# Mutating a nanobody against 7,8-dihydroneopterin aldolase

The target, 7,8-dihydroneopterin aldolase from an Alphaproteobacteria bacterium: MAKSLPQTGRGQVLPTRSSRKIVVRNLVLPARVGVYRHEQSTPQQVRINLELAIKNPQGPLDDEINNVVSYEDTVLSVKEVLEQGHINLVETLAEMIVDLCFVDERVEGVRVGIEKLHAIPEAESVGVEIERFRSEH

The starting binder, a 115-residue nanobody: QVQLQESGGGLVQPGGSLRLSCAASGSISSIYVLGWYRQPPGKQREWVATITSNGPAHYADSVKGRFAISRDNAKNTVYLQMNDLKPEDTAVYYCNATEGGDISWGQGTQVTVSS

In silico complex, binder last:
């Protein structure tokens, strides 16, 4: 019998690896971020994108909320960080969000994008994107 | 990398209170996320509470309303005030710090809630 492999658009076959992601797409919030004088006094619109790579559960979910990572709690945590005052760099904000997401030990990886929507008139947006994976022992 | 040392554990009766301390070897003012975890006997370590560098605190459902995390950046210390303790709160309590994806753990302090 000839070997049968699943075909993927990325050409990967990972039989021992399974992934699930929690996503928050295009979350637009006012944020006090940036180093310029006008940024220090007035919130600006930022667009936040999050992807949390989650280890698959060993058993069925049983339709139980405690068995999944909550995107609502994640968004609430992000809003609270933004409400606490000015952060000079979007890179700093991204690193804070990454560290918050890793609080849930089921999170194996975090991708965070943060974009200022109005900082450069010729661009739709500018910002940073970082991706981190949990460190090995 | 910061070194962490917990203290304040002990034996306490149900309904009692304890305050745990976590002393850091260096400044914690730039550490974005500090937290407390616990490992009950024979079980996996579980999250208890976190506090961010700009102030917000978050708690596991099992401890909300009973525990309070705080940080004192001047003393490089993180606290966990534990009130209305229950037998199921018995565990080794660990503090941790996350710095750019690197995680530092303390050695742990034993809390035992028993009559």
């Amino acid at each position: 019998m000839a070997k049968s492999l699943p075909q993927t658009g990325r050409g990967q076959v990972l039989p021992t690896r399974s992934s699930r992601k929690i996503v928050v797409r295009n979350l637009v919030l006012p944020a006090r971020v940036g180093v310029y004088r006008h940024e220090q006094s007035t919130p600006q619109q930022v667009r936040i994108n999050l992807e949390l790579a989650i280890k698959n559960p060993q058993g069925p979910l049983d339709d139980e909320i405690n068995n999944v990572v909550s995107y609502e709690d994640t968004v609430l945590s992000v809003k609270e960080v933004l409400e606490q005052g000015h952060i000079n760099l979007v890179e700093t904000l991204a690193e804070m969000i990454v560290d918050l997401c890793f609080v849930d030990e089921r999170v194996e990886g975090v991708r965070v994008g943060i974009e200022k929507l109005h900082a450069i008139p010729e661009a739709e947006s500018v910002g940073v994107e970082i991706e981190r994976f949990r460190s090995e022992h | 990398q910061v070194q962490l040392q917990e203290s304040g554990g002990g034996l306490v009766q149900p309904g009692g209170s304890l305050r745990l301390s976590c002393a850091a070897s260096g400044s914690i003012s730039s550490i974005y996320v500090l937290g407390w975890y616990r490992q009950p006997p024979g079980k996996q370590r579980e999250w208890v509470a976190t506090i961010t560098s700009n102030g917000p605190a978050h708690y596991a459902d099992s401890v909300k309303g009973r525990f309070a995390i705080s940080r004192d950046n001047a003393k490089n210390t993180v606290y966990l005030q534990m009130n209305d303790l229950k037998p199921e709160d018995t565990a080794v309590y660990y503090c941790n710090a996350t710095e750019g994806g690197d995680i530092s753990w303390g050695q742990g302090t034993q809390v035992t809630v028993s009559s």

The site is largely helical, with hydrophobic target residues (Met96, Leu100, Phe102, Val103) among acidic ones (Glu80, Glu95, Asp99). Target loops add Glu105, Arg134 and Ser135. The nanobody meets this surface with all three CDR loops and part of its framework. Numbering is sequential along each chain and follows no antibody scheme.

Every structure and effect described here comes from a computed model of the interface, not from measurement. Each candidate is compared with the parent sequence, the best design up to that point.

## Thr98Lys

Binder Thr98, in CDR3, rests against target Asp99. What is the net effect of Thr98Lys on binding?

A net loss is predicted. The candidate has no reliable pose, so contacts cannot explain it. Lysine may be too long to place its charge usefully, despite the nearby acid.

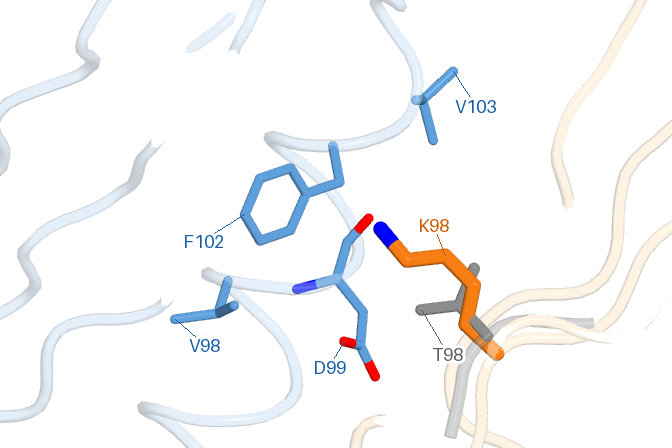
Thr98Lys laid onto the parent's pose, with the old side chain gray, the new one orange, and target Val98, Asp99, Phe102 and Val103 blue. Throughout, dashed lines are the polar contacts of just the one model drawn; the text follows the consensus of the predictions, so the two can differ.

## Ala57Thr

Binder Ala57, in CDR2, makes no consistent target contact. Does binding rise after Ala57Thr?

Yes, predicted binding rises, and the mutation joins the parent sequence. Thr57 only grazes target Glu80, which hardly explains the gain. Its branched side chain might steady the local backbone.

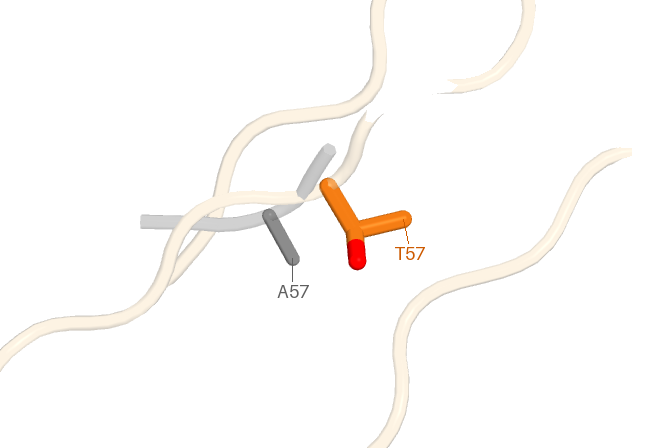
Ala57Thr, with no target residue near enough to draw.

## Ile103Ser

Binder Ile103, in CDR3, lies against target Arg134. True or false: the Ile103Ser candidate would outperform the parent sequence?

True, it is predicted to bind better, and Ser103 is carried forward. The serine hydrogen-bonds to target Arg134, while binder Thr98 shifts from target Asp99 to Phe102. A polar partner probably suits the arginine better than a hydrocarbon does.

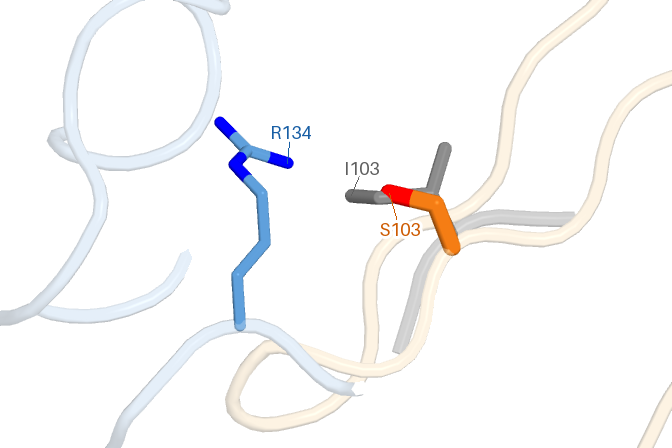
Ile103Ser beside target Arg134.

## Ser53Asp

Binder Ser53, in CDR2, lightly brushes target Met96. Is binding increased, decreased or unchanged by Ser53Asp?

Sharply decreased, in the prediction, and no dependable pose emerges. A carboxylate may be costly to shield from water beside the hydrophobic methionine.

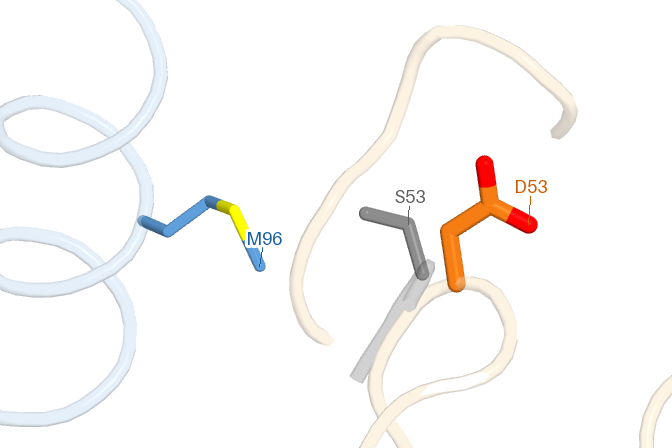
Ser53Asp laid onto the parent's pose, beside target Met96.

## Gly101Ser

Binder Gly101, in CDR3, shares a backbone-to-backbone hydrogen bond with target Ser135. What does Gly101Ser do to affinity?

It greatly lowers predicted affinity. Ser101 contacts target Phe102 and Phe133 and hydrogen-bonds to the latter's backbone. Binder Thr98 regains target Asp99, but binder Tyr32 loses target Thr92 and Glu95, and binder Thr52 loses target Leu100. Even a small side chain seems to force the loop into a poorer fit.

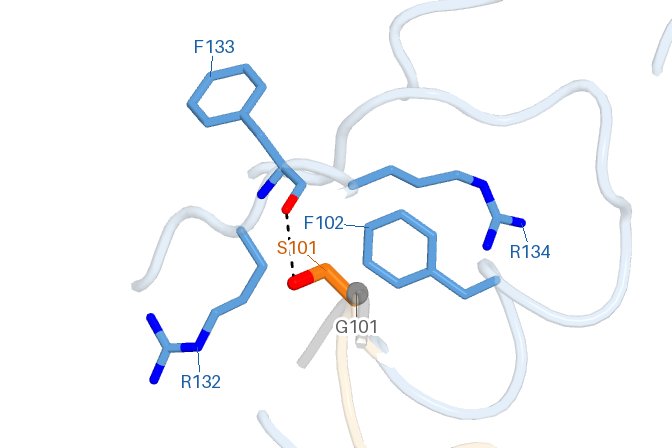
Gly101Ser with target Phe102, Arg132, Phe133 and Arg134.

## Ser53Val

Binder Ser53 just reaches target Met96. What is the net effect on binding when it becomes valine?

No net effect is predicted, so serine stays. Val53 packs against target Met96, and binder His58 picks up target Ser77. The position apparently tolerates a small hydrophobic group far better than a negative charge.

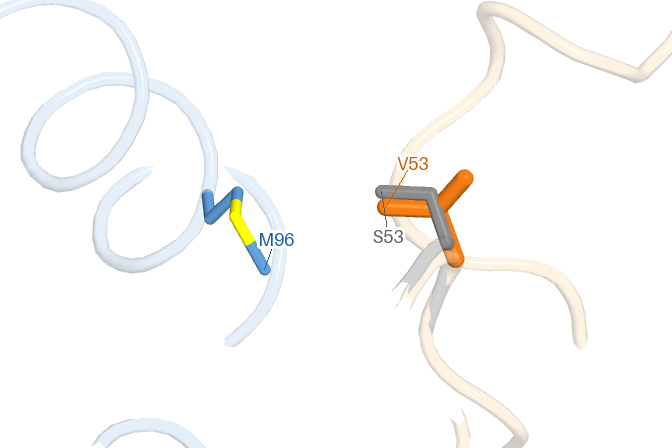
Ser53Val beside target Met96.

## Gly101Ile

Binder Gly101 pairs its backbone with that of target Ser135. Does binding rise after Gly101Ile?

No, predicted binding falls steeply, and the nanobody cannot be placed with confidence. As with serine, there may be too little room for a side chain.

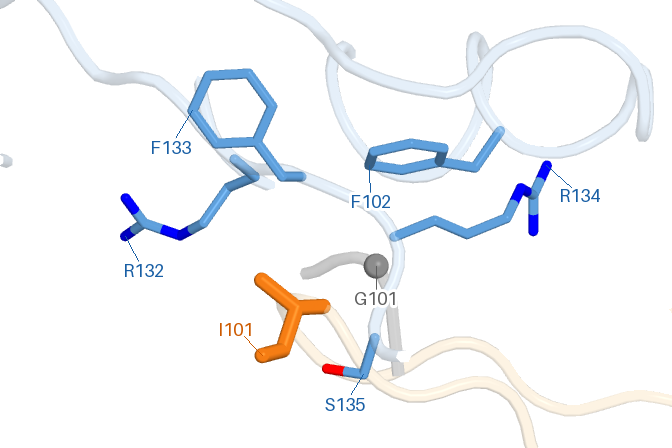
Gly101Ile laid onto the parent's pose, with target Phe102 and Arg132 through Ser135.

## Tyr32Pro

Binder Tyr32, in CDR1, lies across target Thr92, Glu95 and Met96. True or false: Tyr32Pro would outperform the parent sequence?

False, it is predicted to underperform. Pro32 touches target Asp99 instead. Binder Pro56 and His58 gain target Val81 and Ser77 respectively, binder Thr98 moves from target Phe102 to Asp99, and binder Gly101 loses its bond to target Ser135. Proline probably covers less of the helix and may reshape CDR1.

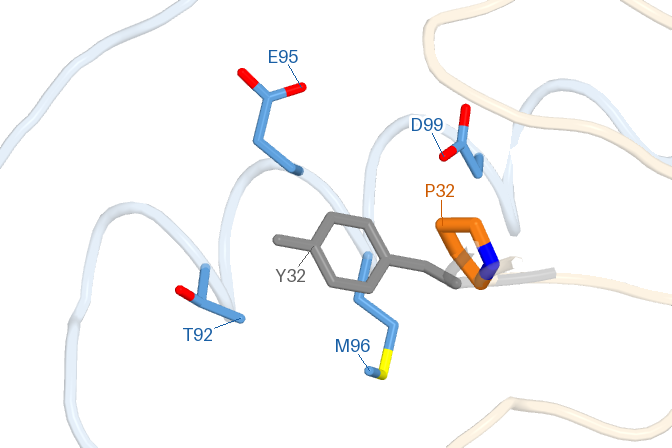
Tyr32Pro with target Thr92, Glu95, Met96 and Asp99.

## Gly101Val

Binder Gly101 holds target Ser135 through the main chain. Is binding increased, decreased or unchanged by Gly101Val?

Predicted binding is greatly decreased, with no trustworthy pose. Valine is smaller than isoleucine, but it may still crowd the target or prevent a backbone shape that glycine allows.

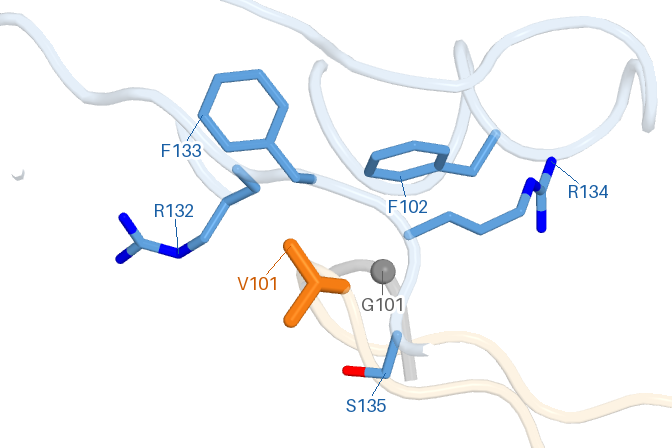
Gly101Val laid onto the parent's pose, with target Phe102 and Arg132 through Ser135.

## Val33Glu

Binder Val33, in CDR1, sits against target Asp99 and Leu100. What does Val33Glu do to affinity?

It lowers predicted affinity severely and leaves the pose uncertain. Glutamate would put a negative charge beside both an acid and a leucine, a likely mismatch with each.

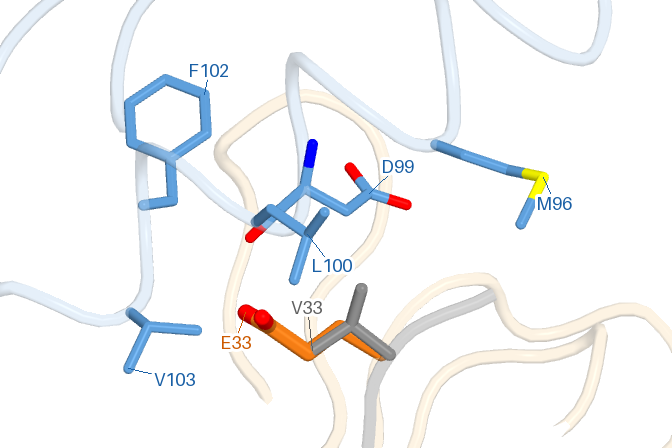
Val33Glu laid onto the parent's pose, with target Met96, Asp99, Leu100, Phe102 and Val103.

## Gly100Val

The backbone of binder Gly100, in CDR3, hydrogen-bonds to target Asp99. What is the net effect of Gly100Val on binding?

A large net loss is predicted, without a reliable pose to inspect. Valine's bulk may keep the backbone from approaching the aspartate.

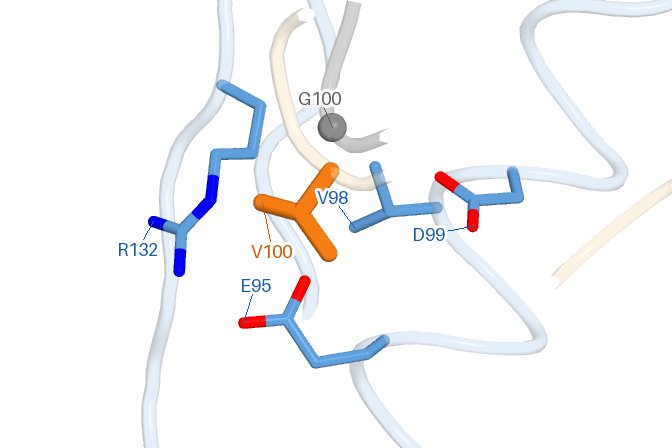
Gly100Val laid onto the parent's pose, with target Glu95, Val98, Asp99 and Arg132.

## Ser103Asp

Binder Ser103 hydrogen-bonds to target Arg134. Does binding rise after Ser103Asp?

No, predicted binding stays about flat, and serine remains. Asp103 forms a salt bridge with the arginine, and binder Asn54 gains a hydrogen bond to target Gln84. Binder Tyr32 trades target Thr92 and Glu95 for Leu100, which binder Thr52 releases. These gains and losses may cancel.

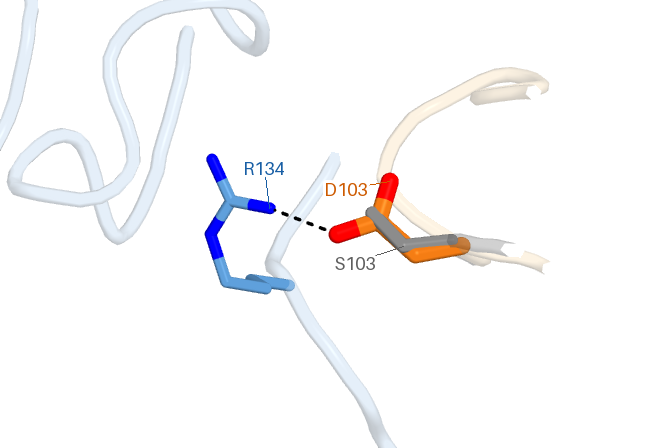
Ser103Asp beside target Arg134.

## Glu99Gln

Binder Glu99, in CDR3, makes glancing contact with target Asp99. True or false: Glu99Gln would outperform the parent sequence?

True, it is predicted to bind better, and Gln99 enters the parent sequence. Its contact with target Asp99 remains marginal, while binder His58 gains target Ser77. Removing a negative charge near an acidic surface plausibly relieves repulsion, which needs no close contact.

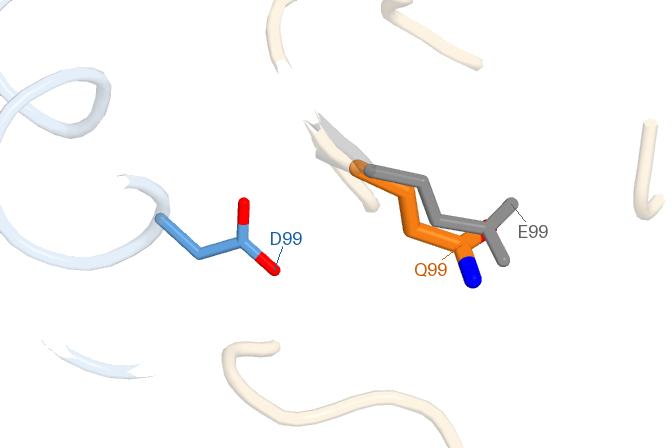
Glu99Gln beside target Asp99.

## Thr98Ile

Binder Thr98 now leans on target Phe102. Is binding increased, decreased or unchanged by Thr98Ile?

Essentially unchanged in the prediction, so threonine stays. Ile98 reaches target Asp99, Phe102 and Val103, while the backbone of binder Gly101 switches its hydrogen bond from target Ser135 to Asp99. The loop's adjustment may offset the broader packing.

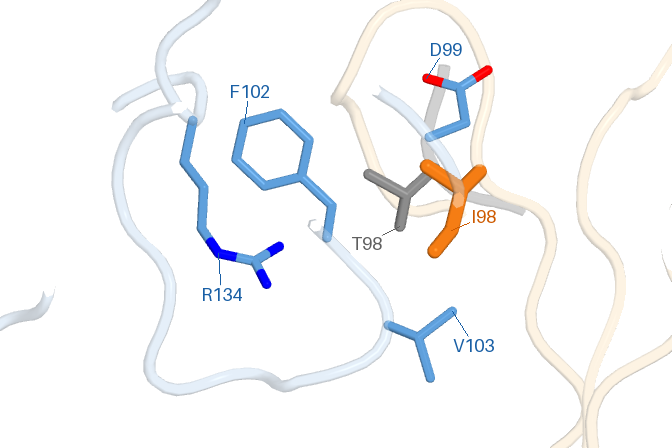
Thr98Ile with target Asp99, Phe102, Val103 and Arg134.

## Asn54Arg

Binder Asn54, in CDR2, hydrogen-bonds to the backbone of target Val81 and touches target Gln84 and Met96. What does Asn54Arg do to affinity?

It leaves predicted affinity about the same and is not kept. Arg54 bonds to the backbones of target Gln84 and His86, still packing against the glutamine. Binder Tyr32 again exchanges target Thr92 and Glu95 for Leu100, which binder Thr52 loses. One way of gripping the target backbone seems to substitute for another.

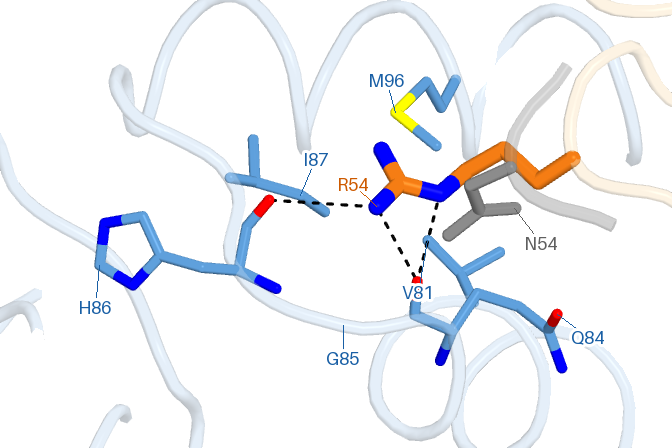
Asn54Arg with target Val81, Gln84 through Ile87, and Met96.

## Tyr32Met

Binder Tyr32 now spans target Thr92, Glu95, Met96 and Asp99. What is the net effect of Tyr32Met on binding?

A net loss is predicted. Met32 keeps only target Glu95 and Met96. Together with the proline result, this suggests that a broad aromatic ring suits this helix face.

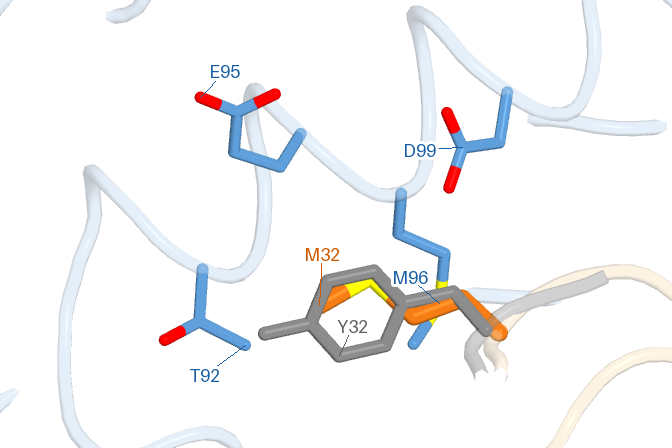
Tyr32Met with target Thr92, Glu95, Met96 and Asp99.

## Gly101Leu

Binder Gly101 retains its backbone bond to target Ser135. Does binding rise after Gly101Leu?

No, predicted binding drops heavily, and no convincing pose appears. Leucine, like serine, is unbranched next to the backbone, so the difficulty is probably having any side chain here.

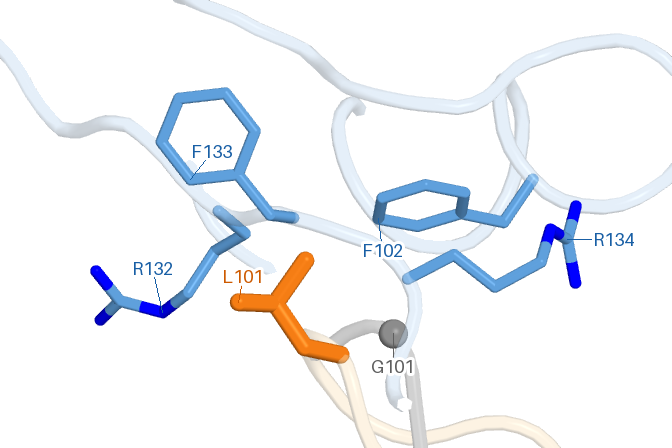
Gly101Leu laid onto the parent's pose, with target Phe102, Arg132, Phe133 and Arg134.

## The resulting design

The best design is Ala57Thr + Glu99Gln + Ile103Ser. It is predicted to bind far better than the start, with a confidently modelled interface.

Its sequence: QVQLQESGGGLVQPGGSLRLSCAASGSISSIYVLGWYRQPPGKQREWVATITSNGPTHYADSVKGRFAISRDNAKNTVYLQMNDLKPEDTAVYYCNATQGGDSSWGQGTQVTVSS

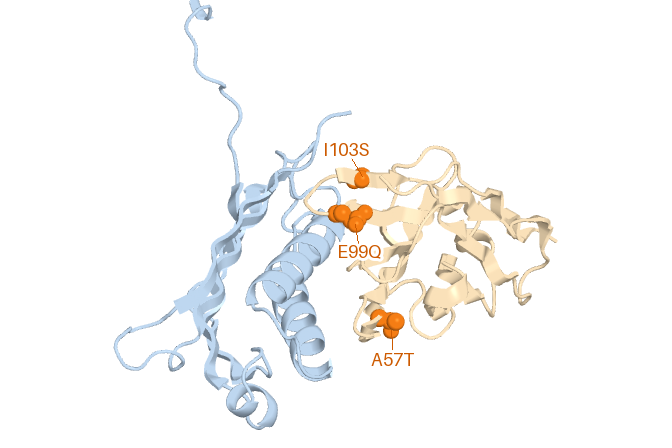
The final complex, with the target pale blue, the binder pale orange and the mutated side chains as orange spheres.

## What this target wants from a binder

Along the helices, the predictions favor an aromatic residue at binder position 32 and a compact hydrophobic one at 33. In CDR2, they prefer threonine to alanine at 57, for unclear reasons, and accept either asparagine or arginine as a hydrogen-bond donor at 54. In CDR3, they favor neutral glutamine at 99, glycines at 100 and 101, and serine or aspartate at 103, facing target Arg134. Threonine and isoleucine serve about equally at binder position 98.

Other modelled contacts are untested by mutation. Framework Tyr37 and Trp47 cover target Val103, and framework Arg45 forms a salt bridge with target Glu105. Binder His58 and Asp102 hydrogen-bond to target Glu80 and Ser135 respectively.

The predictions argue against acids at binder positions 33, 53 and 99, lysine at 98, and proline or methionine at 32. They consistently and heavily penalize replacing either CDR3 glycine.